Side-chain changes in a minibinder against a bacterial ATPase

Target, a bacterial ATPase: MARSIRKRVHYPHPPERVWEALTSRESLAAWLMPNDFAPRVGHRFNFRTDPAPGFDGVVHCEVLELETPRRMVWSWRGGQIDTRVTFTLAPVAGGTELLFEQTGFEGVPAILTSFILQGGFGKMFDERLPAVLDRLARGDDVATACERERAGLGALVETITARVAARFRKERER

Starting binder: GRYAYYRPLDPDDENKLVLAFSDDDGGSYRFYFDLNEFDDFSEEDKALFRRLAKQLVEAFERRLRR

Predicted complex (target, then binder):
């Protein structure tokens, strides 16, 4: 039993601007999570959020592939999730099409988690990333683009993931 | 408002269920499941899924009460 998340979104911005939002530490912090990302294959980085029982609040990532400005792959590990995410950009009439895919959700606990993450990623790609792209288009600072929503929704998704992962680790260790 | 709940959508079929979450920042999520459509799940898998989903809601609800 396995599942993947797939999301296709159109942005009325050139690929280079969308790419900047995906590969800048400051932009990623604004629409996704605080991090120490750098755009270099082999770079290991973390996303950091509130800790919970069985989860230290850290998503461990590595840049696995990077083809500027078209394609990027990260490993994404936290709790019992050991997955890959892929970002693919294609220029289209009027902007850029982003394909996001996350694969490697195996077993009942991971599959439940994948549905919750898909909901959270939906808001990030449909609402938060566009807000950052608009700031970049104007040459404005991105740091406050999503400040209020970030505190509420990001914490919710990460808390749910942490609780599920901690429970599954205990069951696996039996 | 702030809430979290789990409930069956059909009192006669516990495999049809909703999880719902909301917080004060105006975010809300609803996740609808029909486990009868999960071709790879045994009955034991479906029972595990329901149990984990309930535990998830309970953990979130405790967080909201503070």
């Amino acid at each position: 039993m396995a599942r993947s998340i797939r999301k296709r979104v159109h942005y009325p911005h050139p690929p280079e601007r969308v790419w900047e939002a995906l590969t800048s530490r400051e932009s990623l912090a604004a629409w996704l999570m605080p991090n120490d990302f750098a755009p270099r294959v082999g770079h290991r980085f973390n996303f950091r959020t509130d800790p919970a029982p069985g989860f230290d609040g850290v998503v461990h990532c590595e840049v696995l592939e990077l083809e500027t400005p078209r394609r990027m792959v990260w490993s994404w590990r936290g709790g019992q999730i050991d997955t890959r995410v892929t970002f693919t950009l294609a220029p289209v009439a009027g902007g850029t099409e982003l394909l996001f895919e996350q694969t490697g959700f195996e077993g009942v606990p991971a599959i439940l988690t994948s549905f919750i993450l898909q909901g959270g990623f939906g808001k990030m790609f449909d609402e938060r990333l566009p807000a950052v792209l608009d700031r970049l288009a104007r040459g404005d600072d991105v740091a406050t683009a999503c400040e209020r929503e970030r505190a509420g929704l990001g914490a919710l998704v990460e808390t749910i993931t942490a609780r599920v992962a901690a429970r599954f680790r205990k069951e696996r260790e039996r | 408002g702030r809430y979290a709940y789990y409930r069956p959508l059909d009192p006669d079929d516990e495999n049809k269920l909703v999880l719902a979450f909301s917080d004060d920042d105006g975010g809300s999520y609803r996740f609808y499941f029909d486990l009868n459509e999960f071709d790879d799940f045994s009955e034991e898998d479906k029972a595990l899924f329901r149990r984990l989903a309930k535990q998830l809601v309970e953990a979130f609800e405790r967080r909201l009460r503070r």

All structures and binding outcomes here are computational predictions, not measurements.

Trial 1. F21V with F49L likely makes the binder much looser than its parent, the starting design. In the parent, helix residue F49 rests on target V108 and L112, while F21 in strand 2 has no steady target contact. The variant cannot be placed reliably, perhaps because smaller side chains weaken the interface or the fold.

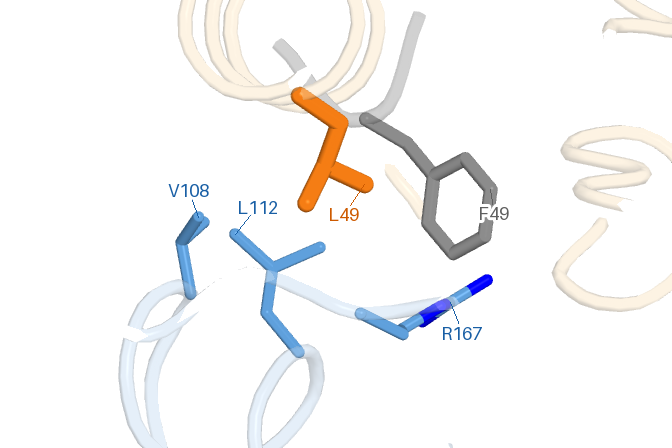
Binder F49L beside target V108, L112 and R167, with the old side chain gray, the new one orange and target residues blue. Only one of the repeated predictions is pictured each time, with dashes for its possible hydrogen bonds; the text follows the consensus of the predictions, so the two can differ.

Trial 2. Following F31Y and L48Q, the target is predicted to be bound better than by the parent. In strand 3, Y31 keeps the contact with target I116, adds target F115 and hydrogen-bonds to the I116 backbone as the pose shifts. Helix residue Q48 meets target V108 as leucine did, so the tyrosine hydroxyl is the more plausible contributor. Both changes are kept.

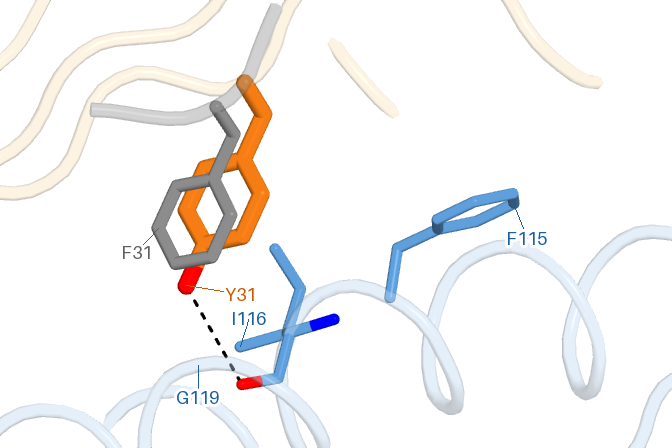
Binder F31Y with target F115, I116 and G119.

Trial 3. When F21H and F41L are modeled, the complex is strongly destabilized relative to the parent. Binder loop residue F41 had covered target M1, V108 and I111, whereas F21 only grazed target I116. No dependable pose emerges; lost aromatic packing or the more polar histidine could be responsible.

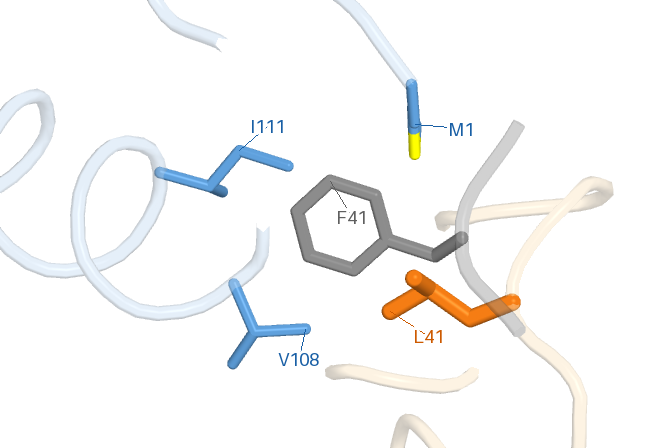
Binder F41L with target M1, V108 and I111.

Trial 4. Q48I with L52S likely gives a far looser binder than the parent. The parent's helix sets Q48 against target V108 and L52 against target P109. The variant's placement is uncertain, but serine is plausibly too small and polar to cover the proline ring.

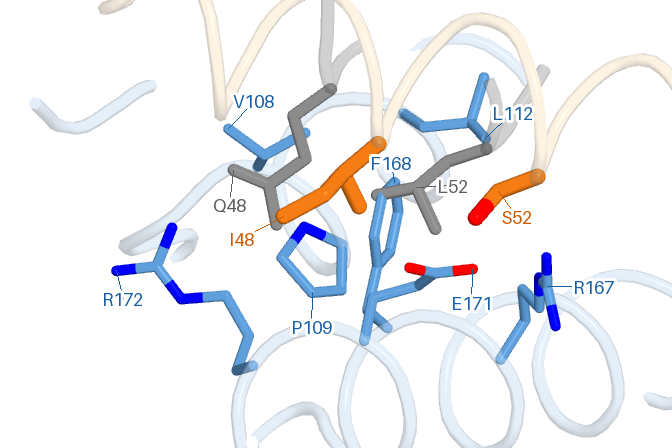
Binder L52S and Q48I near target V108, P109 and L112.

Trial 5. After Y31V and F60L, predicted binding is much worse than the parent's. Binder V31 retains target F115 but loses the packing and hydrogen bond with target I116, and helix position 60 leaves target L156. The pose shifts, breaking the salt bridge from binder R63 to target D50. New contacts with target T161 and R163 apparently do not compensate.

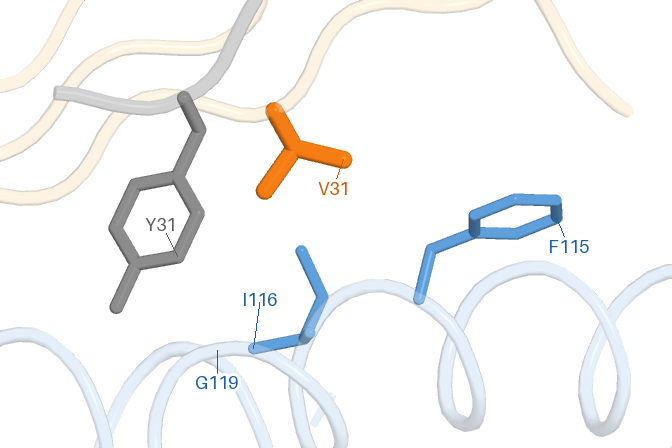
Binder Y31V with target F115, I116 and G119.

Trial 6. Modeling Q55W with F60W yields a far less stable complex than the parent's. Helix position 55 loses its marginal contact with target R167, and position 60 moves from target L156 to target A52 and P53. The binder adopts a different pose, suggesting that the original one accommodates the added bulk poorly.

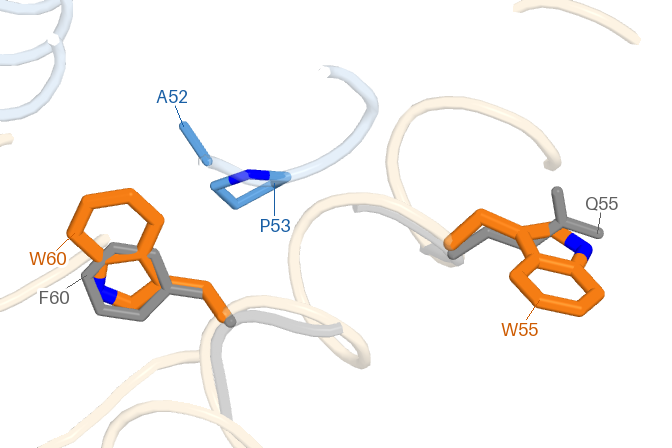
Binder F60W and Q55W with target A52 and P53, the old binder overlaid on the new pose.

Trial 7. F60A with R63D likely loosens binding relative to the parent. In the binder helix, A60 no longer reaches target L156, and position 63 trades its salt bridge with target D50 for one with target R163. The lost ring, the reversed charge or both may matter.

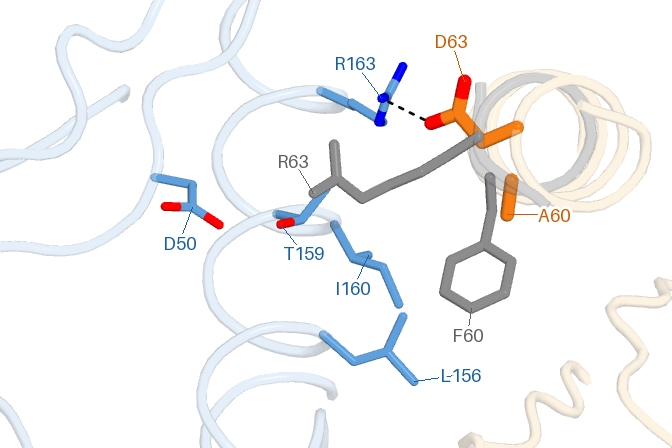
Binder R63D and F60A near target D50, L156 and R163.

Trial 8. With F41M and D45S, the target is expected to be held much more weakly than by the parent. Binder F41 and helix residue D45 both lay against target M1 and V108. The variant has no reliable pose, possibly because flexible methionine and short serine fill this patch less well.

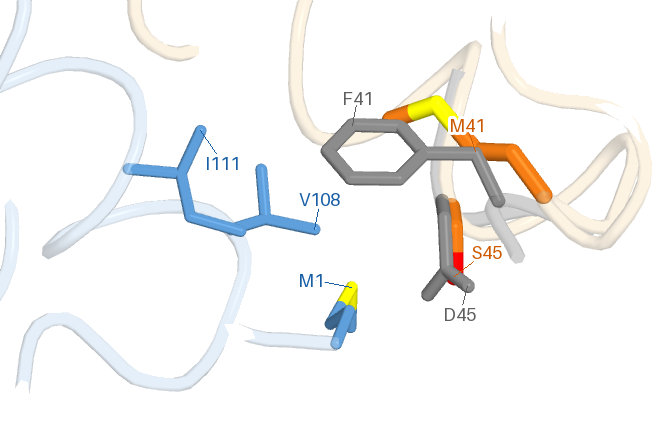
Binder F41M and D45S with target M1, V108 and I111, the variant overlaid on the earlier pose.

Trial 9. When G27D and S28V are modeled, the complex is stabilized relative to the parent. In strand 3, G27 had only brushed target K123; D27 forms salt bridges with it and target R148, despite the nearby negative charge of target E127. Binder position 28, previously without steady contact, gains a backbone-to-backbone hydrogen bond with target V157. In the shifted pose, binder D23 and D25 also pair with K123, although binder D24 approaches the like-charged target D50. Charge complementarity plausibly helps, and both changes are kept.

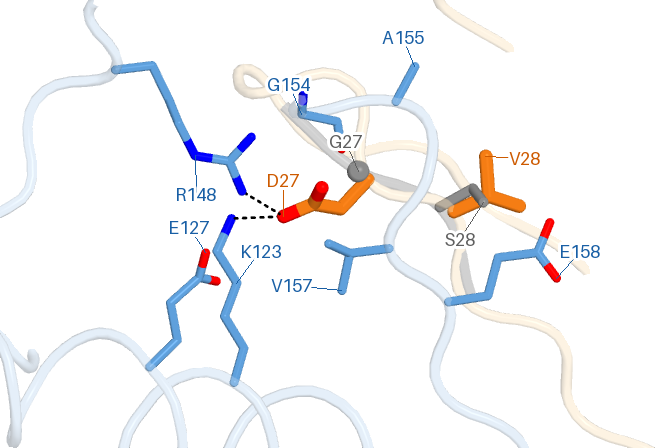
Binder G27D and S28V near target K123, E127, R148 and V157, the old binder overlaid on the new pose.

Trial 10. D27W with D34W likely leaves the binder neither tighter nor looser than the parent. Binder W27 replaces salt bridges with packing against target G122, K123, E127 and V157, while position 34 in strand 3 loses target R163. The new packing and a salt bridge from binder D25 to target R128 may offset the losses. The parent is retained.

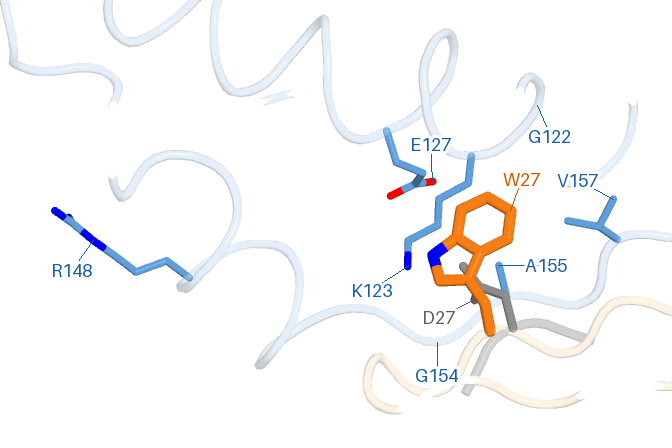
Binder D27W near target G122, K123, E127 and V157.

Trial 11. Following E37Q and F49M, predicted binding falls far below the parent's. Binder loop position 37 loses a faint contact with target A165, while M49 keeps target V108 and L112 and adds I111. The pose shifts, and binder D40 pairs with target R3. These contacts do not explain the decline.

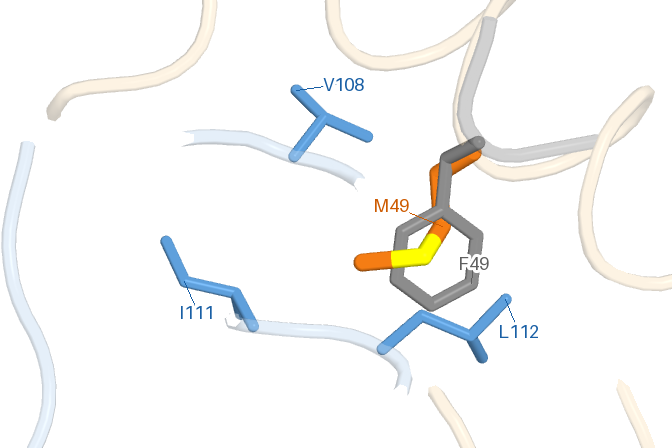
Binder F49M with target V108, I111 and L112.

Trial 12. With F38M and R63K, the modeled complex is less stable than the parent's. Binder loop position 38 moves from target V164 to target F115 as the pose shifts, and K63 preserves arginine's hydrogen bond to the target P51 backbone. The contacts offer no clear cause.

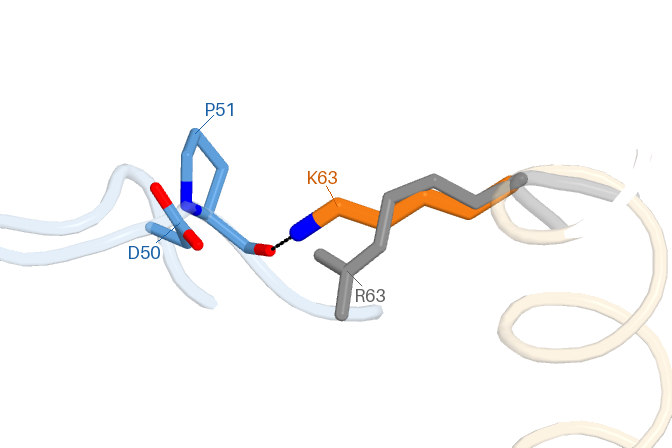
Binder R63K with target D50 and P51, the old binder overlaid on the new pose.

Trial 13. A53L with L56Y likely makes a much looser binder than the parent. In the helix, L53 presses on target L112, which alanine only grazed, and Y56 keeps leucine's contacts with target P53 and I116. The added bulk may displace the binder: its Y31 leaves I116 and hydrogen-bonds instead to the backbones of target F115 and G119.

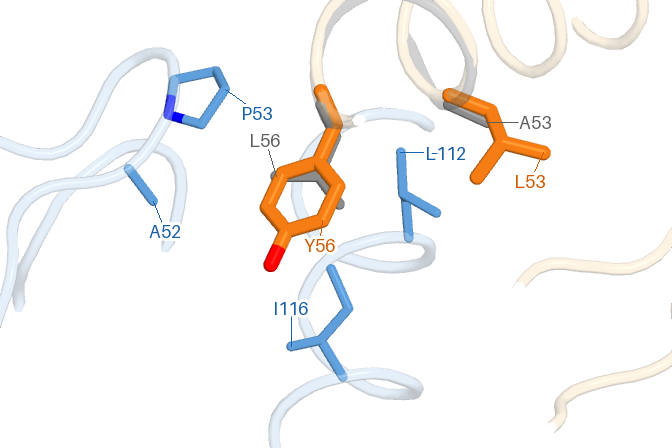
Binder L56Y and A53L with target A52, P53, L112 and I116, the old binder overlaid on the new pose.

Trial 14. After F33V and F38M, the target is predicted to be bound far worse than by the parent. V33 in strand 3 still touches target F115, and binder position 38 again moves there from target V164. Binder Y31 loses target I116, and binder D27 its salt bridge with target R148. Removing the rings may unseat the sheet.

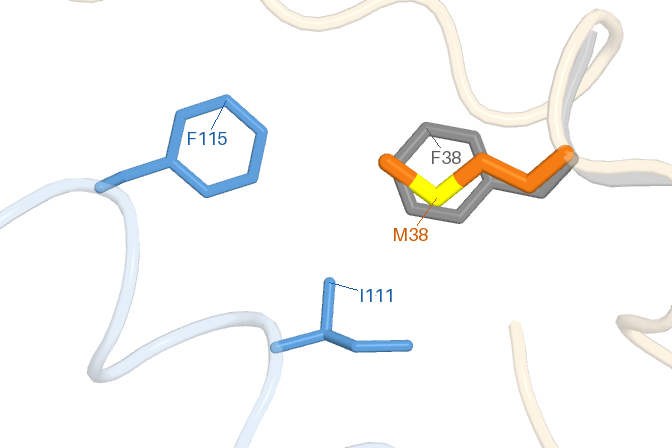
Binder F38M with target I111 and F115, the old binder overlaid on the new pose.

Trial 15. When D27T and L56Y are modeled, the complex is about as stable as the parent's. Binder T27 gives up its salt bridges but hydrogen-bonds to target K123 and touches target V157. Binder Y56 adds target A52 and L112 and a hydrogen bond to target T113. Tyrosine thus seems tolerable here, pointing to A53L or the combination in trial 13. The parent is retained.

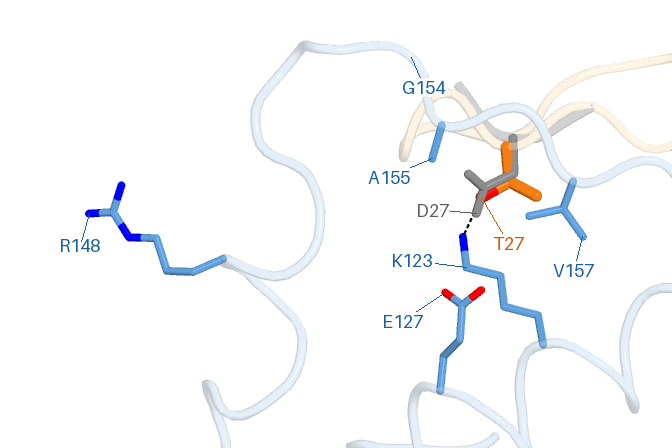
Binder D27T near target K123, E127, R148 and V157.

Trial 16. L17F with L19I likely makes the binder tighter than the parent. In strand 2, position 17 has no steady target contact before or after, and position 19 goes from skimming target L112 and I116 to skimming only I116. The pose shifts, but direct contacts do not explain the gain; altered packing within the binder is one possibility. Both changes are kept.

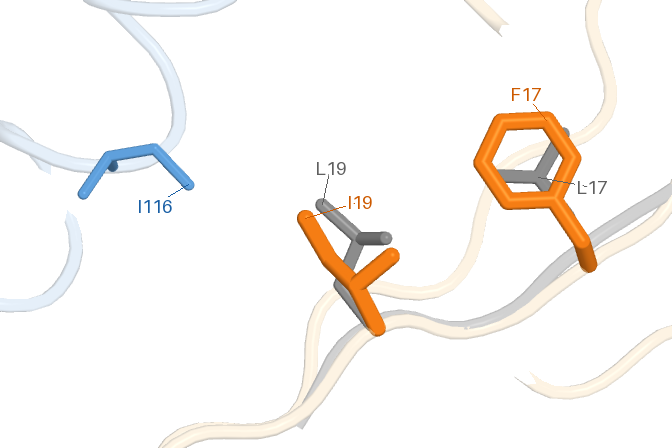
Binder L19I and L17F with target I116, the old binder overlaid on the new pose.

Trial 17. Following Y29D and F33Y, expected binding is much weaker than the parent's. In strand 3 of the parent, Y29 lies over target G119 and F33 against target F115. No trustworthy pose results. Aspartate may cover the glycine poorly, or the added hydroxyl may not suit a nonpolar contact.

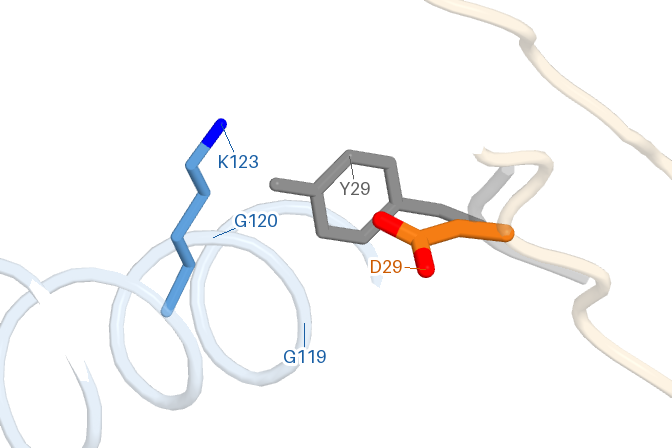
Binder Y29D with target G119, G120 and K123, the variant overlaid on the earlier pose.

Trial 18. Modeling Y29D with Q55F strongly destabilizes the complex relative to the parent. Binder position 29 exchanges target G119 for a salt bridge with target K123, and position 55 moves from the edge of target P53 to target R163, V164 and R167. In the shifted pose, binder D25 and D27 lose their K123 salt bridges, and binder Y31 its hydrogen bond to target I116. Y29D, shared with trial 17, is a plausible cause but is never tested alone.

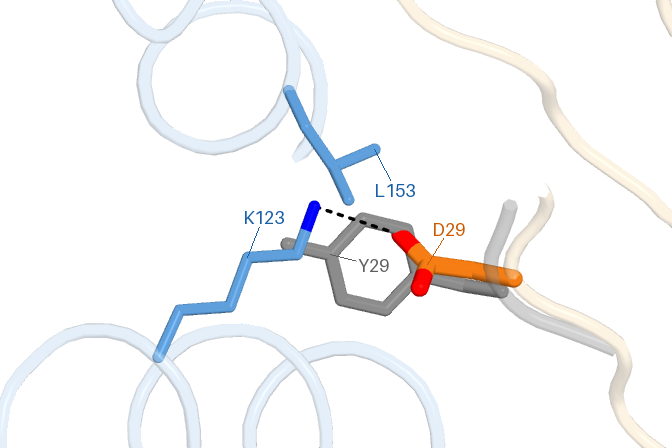
Binder Y29D with target K123 and L153, the old binder overlaid on the new pose.

The best design comes from trial 16 and carries L17F, L19I, G27D, S28V, F31Y and L48Q. It is predicted to bind far better than the start, with a confidently modeled interface.

Final binder: GRYAYYRPLDPDDENKFVIAFSDDDGDVYRYYFDLNEFDDFSEEDKAQFRRLAKQLVEAFERRLRR

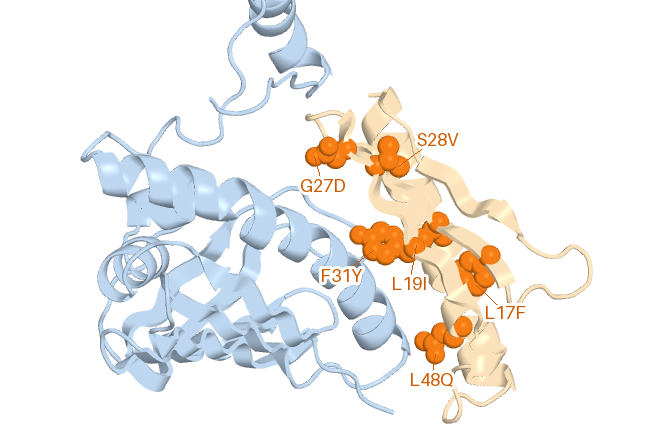
The final complex, with the target pale blue, the binder pale orange and side chains that differ from the start as orange spheres.

The predictions favor a largely hydrophobic face against the target's helical surface from V108 to G119. Binder F41 and F49 cover target V108 and its neighbors, binder F33 and F38 meet target F115, and binder Y29 covers target G119. Tyrosine suits binder position 31, combining packing with a hydrogen bond to the target I116 backbone. Along the binder helix, L52 meets target P109, L56 meets target P53 and I116, and R63 reaches target D50 and P51.

Around target K123, the predictions favor acidic binder residues at 23, 25 and 27, although 27 also accepts tryptophan or threonine in the pairs tried. Binder F17, I19, V28 and Q48 belong to favored pairs, with their individual contributions unresolved. The predictions disfavor pairs that remove interface aromatic rings, put aspartate at 29 or serine at 52, or enlarge helix positions 53 and 56, or 55 and 60, together.